The site on this target, a DUF3197 domain-containing protein from Deinococcus, posed a problem of mixed chemistry. A loop rich in proline, glycine and aliphatic residues offered nonpolar surface, while the acidic side chains around it needed water or polar partners. A binder had to cover the one and accommodate the other.

Target sequence: MKIDEPLGVPGAPFDTLQAVQEVFTSAKVAGGQLIMITDQHGRRDQAQYAALIRVPGHAAELTAPAFGPQFGESGVLALRDLALWADTHGLVIKETVLSPGDFTRLVGEPDEAEVMRLIAAANPSDVGIYTTLPKKQDD

Starting minibinder: HNYSYEVVRYAAKELRLIIRHWEMKGSFSDPVKEILKGVVEKVKGSSIYDKAEALLNAILNGASADEIRAKADELKAVIEAWLAQ

The binder presented its first helix, a loop and part of its second helix to the target, and all mutations were made in the binder. Structures and changes in binding were computed, and none was measured.

## Variant 1: Lys13→Leu

Lys13, in the first helix, touched the target's Gly108 and formed a salt bridge with its Glu109. Once leucine was introduced, the predicted interaction strengthened. Leu13 still lay against Glu109, so compact nonpolar contact apparently outweighed the lost charge pair. This became the best design so far.

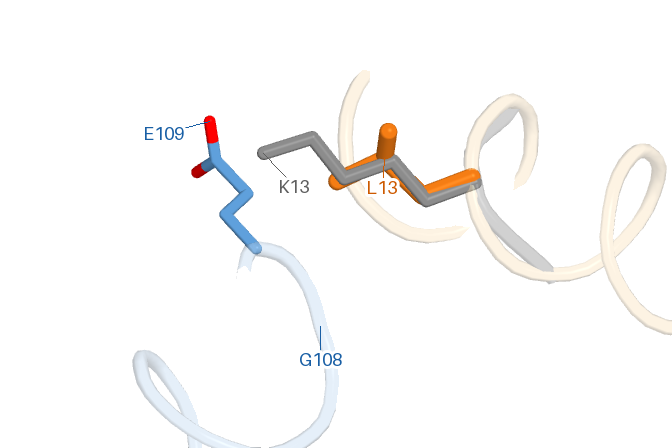
Lys13→Leu beside the target's Gly108 and Glu109, with the old side chain gray, the new one orange and target residues blue. Each close-up shows one of several predicted models, with close polar atoms joined by dashes; the description keeps to bonds found in a majority of the models.

## Variant 2: Arg9→Lys and Arg20→Ser

Arg9 paired with the target's Glu109. Arg20 paired with the target's Glu61 and hydrogen-bonded to its Glu5 backbone. Following both mutations, predicted binding was reduced. Lys9 kept its salt bridge, whereas Ser20 made only a hydrogen bond to Glu5, and the binder's Met24 left the target's Leu7. Lost reach at position 20 was a plausible cause. The pair was dropped.

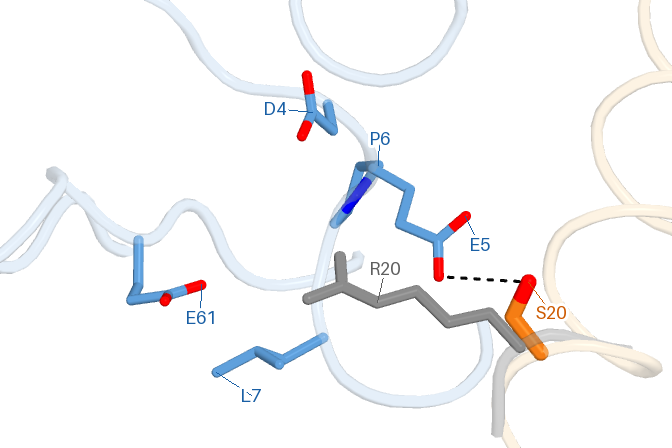
Arg20→Ser near the target's Glu5, Leu7 and Glu61.

## Variant 3: His21→Gln and Ser29→Lys

His21 rested on the target's Val9 and Asp15, and the loop residue Ser29 hydrogen-bonded to that aspartate. The computed verdict was a probable, large impairment. No reliable binding arrangement emerged, leaving the damage impossible to apportion, and neither mutation was kept.

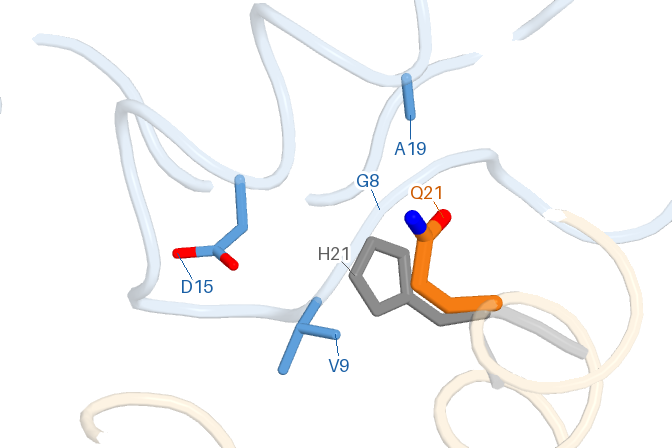
His21→Gln, overlaid on the earlier pose, near the target's Val9 and Asp15.

## Variant 4: Tyr10→Asn and Glu14→Leu

Tyr10 lay against the target's Thr104 and Gly108, and Glu14 against its Pro10. The expectation from modelling was that the pair greatly weakened binding. Leu14 still met Pro10, but Asn10 had no lasting partner, and the binder's Lys25 lost its hydrogen bond to the target's Gln18. Removing the ring may have left target surface uncovered. Both were discarded.

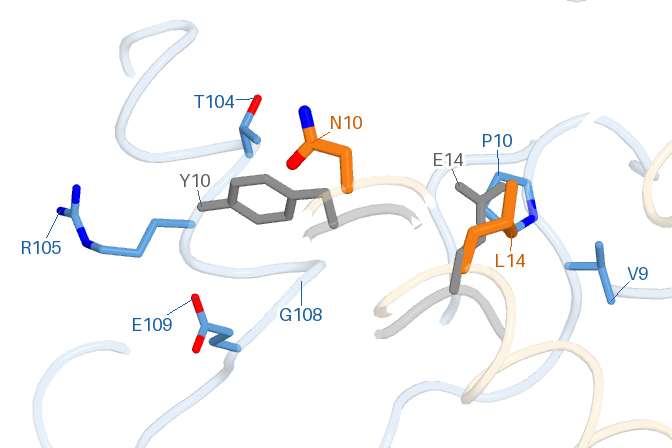
Tyr10→Asn and Glu14→Leu near the target's Pro10, Thr104 and Gly108.

## Variant 5: Arg9→Lys

The first-helix arginine that paired with the target's Glu109 was now changed alone. When lysine was introduced into the best design so far, predicted binding held steady. The salt bridge survived, suggesting that either cation served and that Ser20 was behind the decline in variant 2. Arg9 stayed.

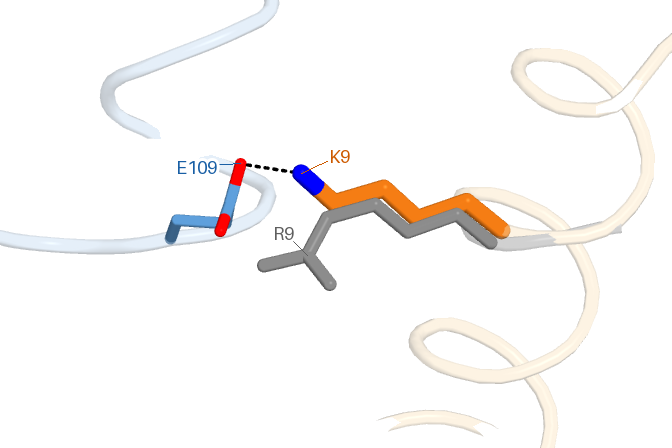
Arg9→Lys beside the target's Glu109.

## Variant 6: Arg16→Glu and Val32→Asp

Arg16 formed a salt bridge with the target's Glu5, while Val32, in the second helix, touched its Val9 and Asp15. These mutations made for a far worse predicted binder, which could not be placed with confidence. Each put a negative charge near a target carboxylate, so either could have caused repulsion. Both were rejected.

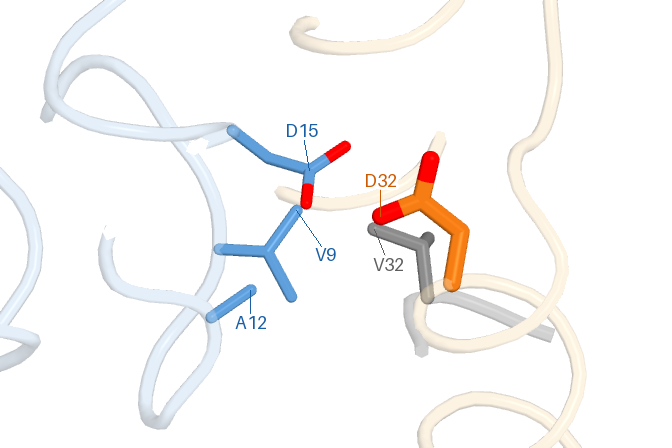
Val32→Asp, overlaid on the earlier pose, near the target's Val9, Ala12 and Asp15.

## Variant 7: Leu13→Met

Leu13 sat against the target's Glu109. With methionine in its place, the modelled interaction weakened. The partner was unchanged, so contacts did not explain the loss, though the more flexible chain may have fitted less snugly. Leucine was retained.

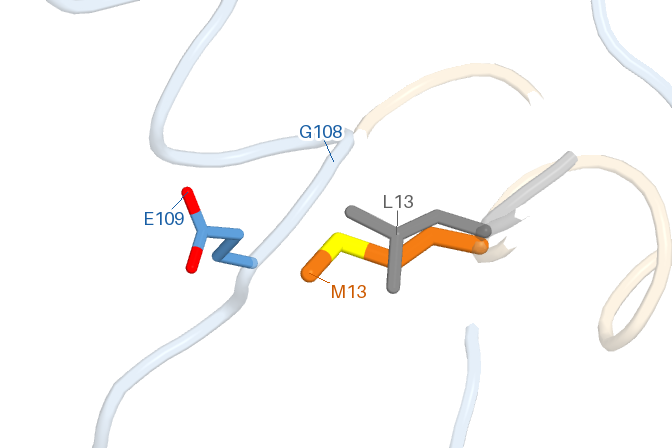
Leu13→Met beside the target's Gly108 and Glu109.

## Variant 8: His21→Trp

His21, over the target's Val9 and Asp15, was replaced on its own. Following the mutation, predicted binding was sharply reduced. No dependable pose was found, perhaps because the indole was too large for the space. Histidine remained.

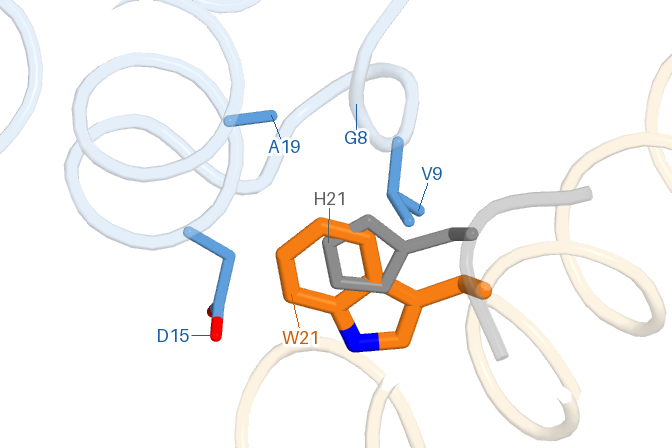
His21→Trp near the target's Gly8, Val9, Asp15 and Ala19.

## Variant 9: Leu17→Met

Leu17, midway along the first helix, contacted the target's Glu5, Pro6 and Pro10. The prediction for methionine was a probable improvement. Met17 kept both prolines and traded Glu5 for the target's Ala64, while the binder's Arg20 gained contact with the target's Leu7. The longer, unbranched chain seemingly reached further into a nonpolar patch. This became the best design so far.

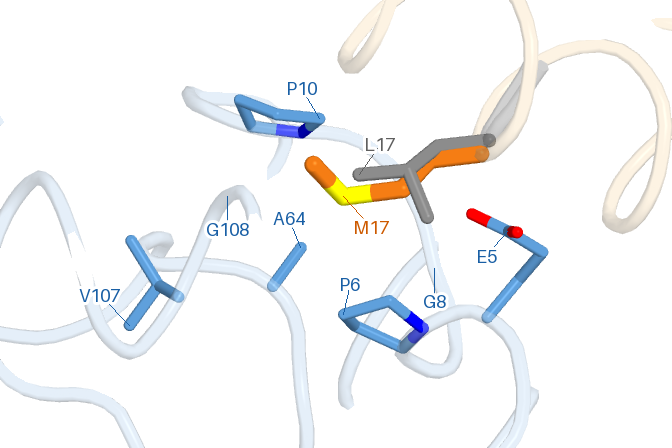
Leu17→Met among the target's Glu5, Pro6, Pro10 and Ala64.

## Variant 10: Arg16→Tyr

Arg16 lay along the target's Glu5 and paired with its charge. My reading of the prediction was that tyrosine weakened binding. Tyr16 preserved the contact without the salt bridge, suggesting that the charge mattered here. Arginine was kept.

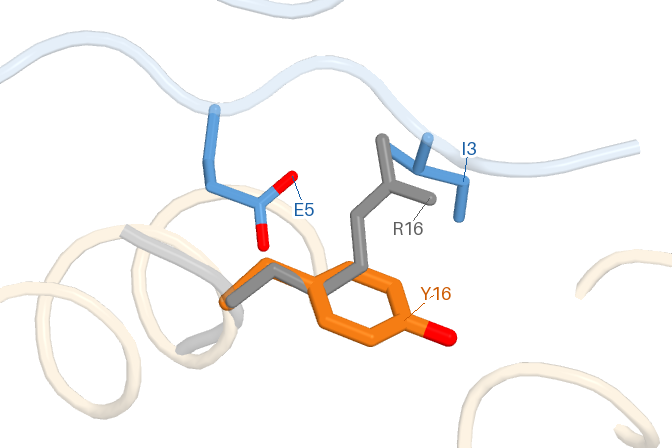
Arg16→Tyr near the target's Ile3 and Glu5.

## Variant 11: Glu6→Phe and Lys37→Arg

Neither Glu6, in the first helix, nor Lys37, in the second, consistently touched the target. When both were replaced, computed binding stayed about level. The new residues also stayed clear of the target, which probably explained the indifference. Neither was adopted.

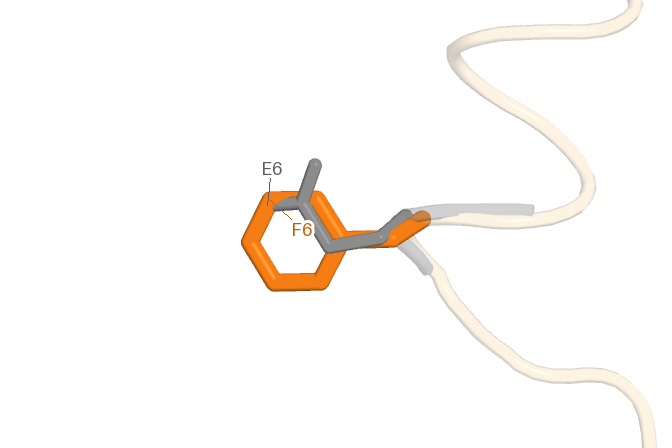
Glu6→Phe, with no target residue close enough to be drawn.

## Variant 12: Ile18→Glu and Met24→His

Ile18 and Met24 covered the target's Val9 and Leu7, respectively. Together the mutations made for a much poorer predicted binder. The pose shifted, with Glu18 disengaged and His24 against Val9. Putting polar groups in place of two hydrophobic contacts likely loosened the hold on the target's loop. The pair was set aside.

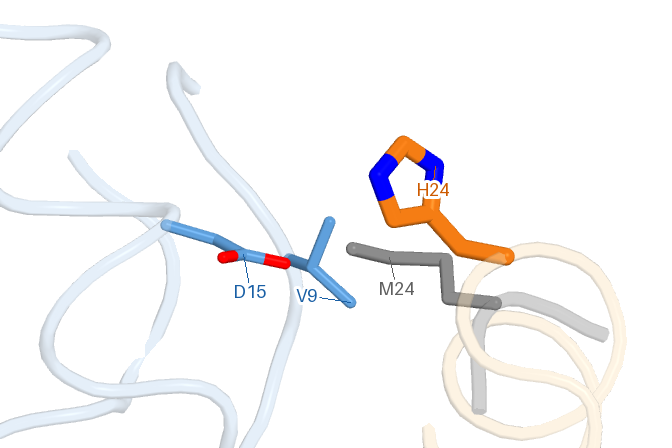
Met24→His near the target's Val9 and Asp15, with the old binder overlaid on the new pose.

## Variant 13: Ile18→Leu and Arg20→Lys

Ile18 touched the target's Val9, and Arg20 engaged its Glu5, Leu7 and Glu61. Once both mutations were introduced, the predicted interaction strengthened. Leu18 stayed on Val9, and Lys20 still lay along Glu5 and bonded to its backbone. Yet Lys20 reached neither Leu7 nor Glu61, and the binder's Glu14 left the target's Pro10. The contacts did not explain the gain, and neither mutation could be credited alone. Both entered the best design so far.

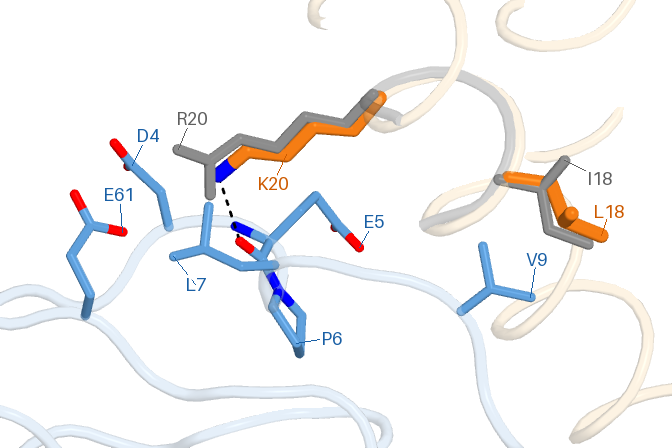
Arg20→Lys and Ile18→Leu near the target's Glu5, Leu7, Val9 and Glu61.

## Variant 14: His21→Ile

His21 still spanned the target's Val9 and Asp15. Following the change to isoleucine, modelled binding fell steeply, and no convincing complex formed. A branched aliphatic chain may have been a poor substitute for a flat, polar ring beside a carboxylate. It was not carried forward.

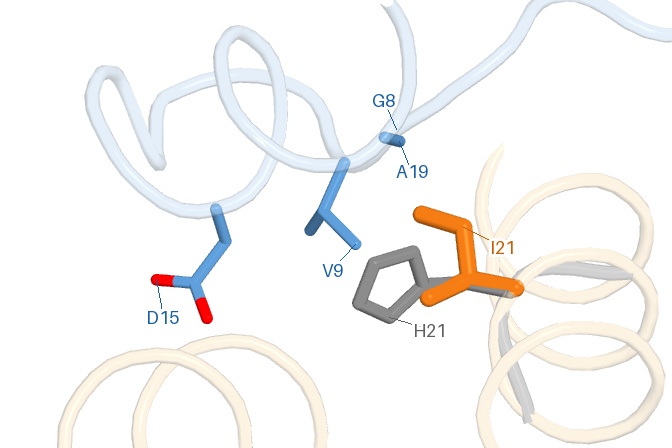
His21→Ile, overlaid on the earlier pose, near the target's Val9 and Asp15.

## Variant 15: Tyr10→Arg and Ile35→Met

Tyr10 touched the target's Thr104, and Ile35, in the second helix, met its Val9, Gly11 and Ala12. The forecast was a probable, severe impairment. Arg10 still reached Thr104, while Met35 kept Val9 but exchanged Gly11 and Ala12 for the target's Pro10. Either the missing ring or the altered fit against the loop could have been responsible. Both were dropped.

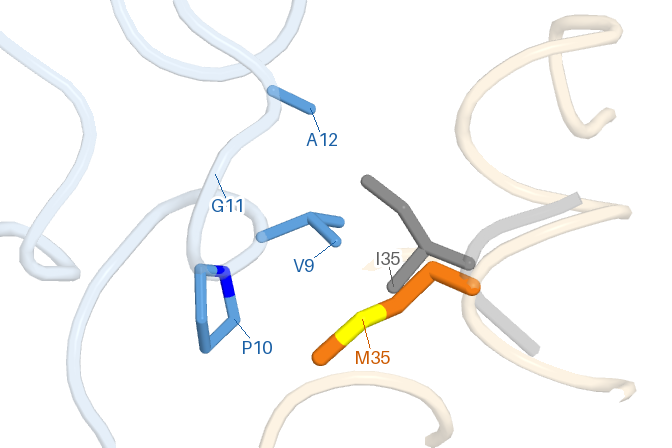
Ile35→Met beside the target's Val9, Pro10, Gly11 and Ala12.

## Variant 16: Tyr10→Phe

This mutation removed only the hydroxyl from the ring resting on the target's Thor104-containing helix. My expectation from the model was that binding remained about the same. Phe10 touched the target's Thr104 and Val107, and the binder's Glu14 regained the target's Pro10. The hydroxyl appeared dispensable, but Tyr10 stayed.

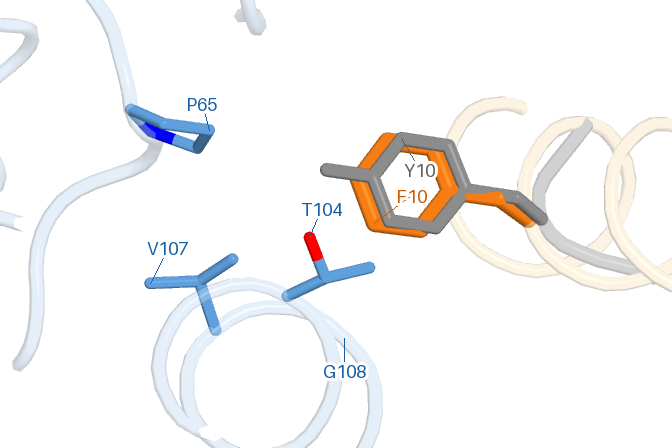
Tyr10→Phe near the target's Thr104, Val107 and Gly108.

## Variant 17: Met17→Arg and Leu18→Ile

Met17 contacted the target's Pro6, Pro10 and Ala64, and Leu18 its Val9. When both mutations entered the best design so far, predicted binding declined sharply. Ile18 kept Val9. Arg17 lost Ala64 but gained a salt bridge to the target's Glu5 and hydrogen bonds to its Val107 and Gly108 backbone. Since earlier designs tolerated Ile18, the likelier cost was burying a charge among prolines, which the new bonds may not have repaid. Neither was kept.

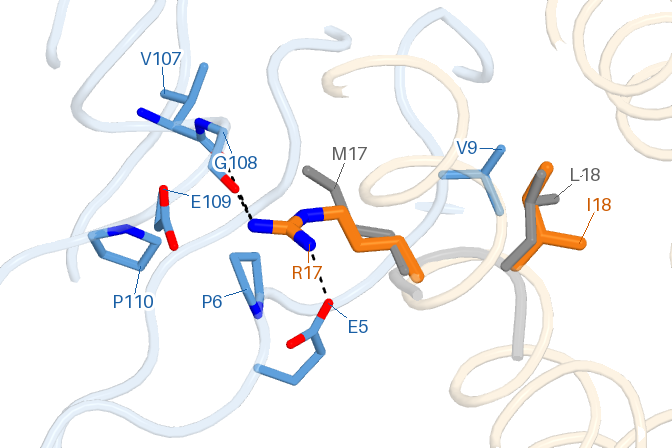
Met17→Arg and Leu18→Ile near the target's Glu5, Pro6, Val9, Val107 and Gly108.

## Variant 18: His21→Phe and Glu80→Lys

His21 lay on the target's Val9 and Asp15, whereas Glu80, in the fourth helix, had no regular target contact. The pair made for a worse predicted binder. Lys80 remained uninvolved, and Phe21 added the target's Gly8 and Ala19 to histidine's contacts. The binder's Met17 lost the target's Ala64, however, and its Met24 moved from the target's Leu7 to Ala19. The larger, nonpolar ring may have displaced its neighbors. Both mutations were rejected.

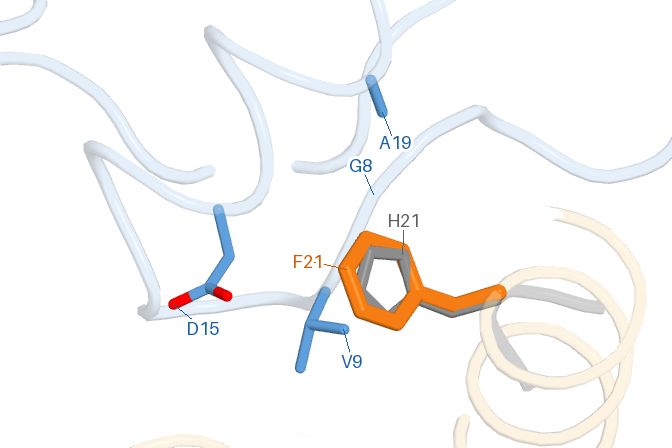
His21→Phe near the target's Gly8, Val9, Asp15 and Ala19.

## The resulting design

The overall best was variant 13, carrying Lys13→Leu, Leu17→Met, Ile18→Leu and Arg20→Lys. It had a confidently modelled interface and was predicted to bind far better than the starting design.

Final sequence: HNYSYEVVRYAALELRMLIKHWEMKGSFSDPVKEILKGVVEKVKGSSIYDKAEALLNAILNGASADEIRAKADELKAVIEAWLAQ

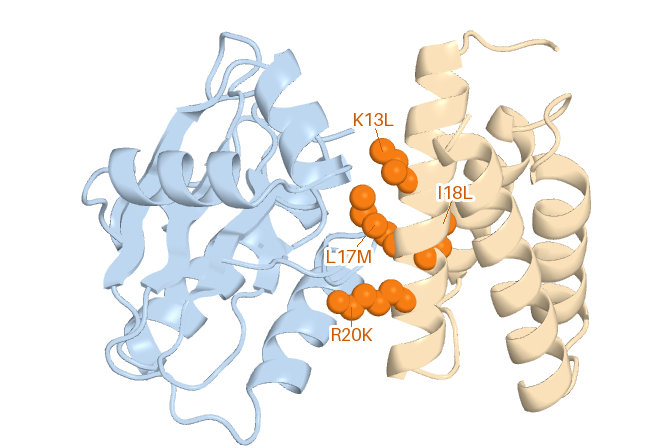
The final complex, with the target pale blue, the binder pale orange and side chains that differ from the start as orange spheres.

## What the target wants

The predictions favored nonpolar cover over the target's loop: the binder's Met17 on the target's Pro6, Pro10 and Ala64, Met24 on its Leu7, and Leu18, Val32 and Ile35 around its Val9. They favored histidine at binder position 21, where every replacement tried, alone or paired, did worse. Nearer the target's Thr104 and Glu109, they favored leucine at 13 and were content with either tyrosine or phenylalanine at 10.

Around this core, the modelled interface used arginine or lysine at 9 for the target's Glu109, Arg16 for its Glu5, and a long cation at 20 for that residue's backbone. The binder's Lys25 and Ser29 met the target's Glu22 and Asp15, though neither was tested alone.

The predictions argued against acids facing the target's carboxylates, charged or polar groups at binder positions 17, 18, 24 and 32, and loss of the ring at 10, although this evidence came from paired mutations. Extra contacts or salt bridges did not by themselves ensure better predicted binding.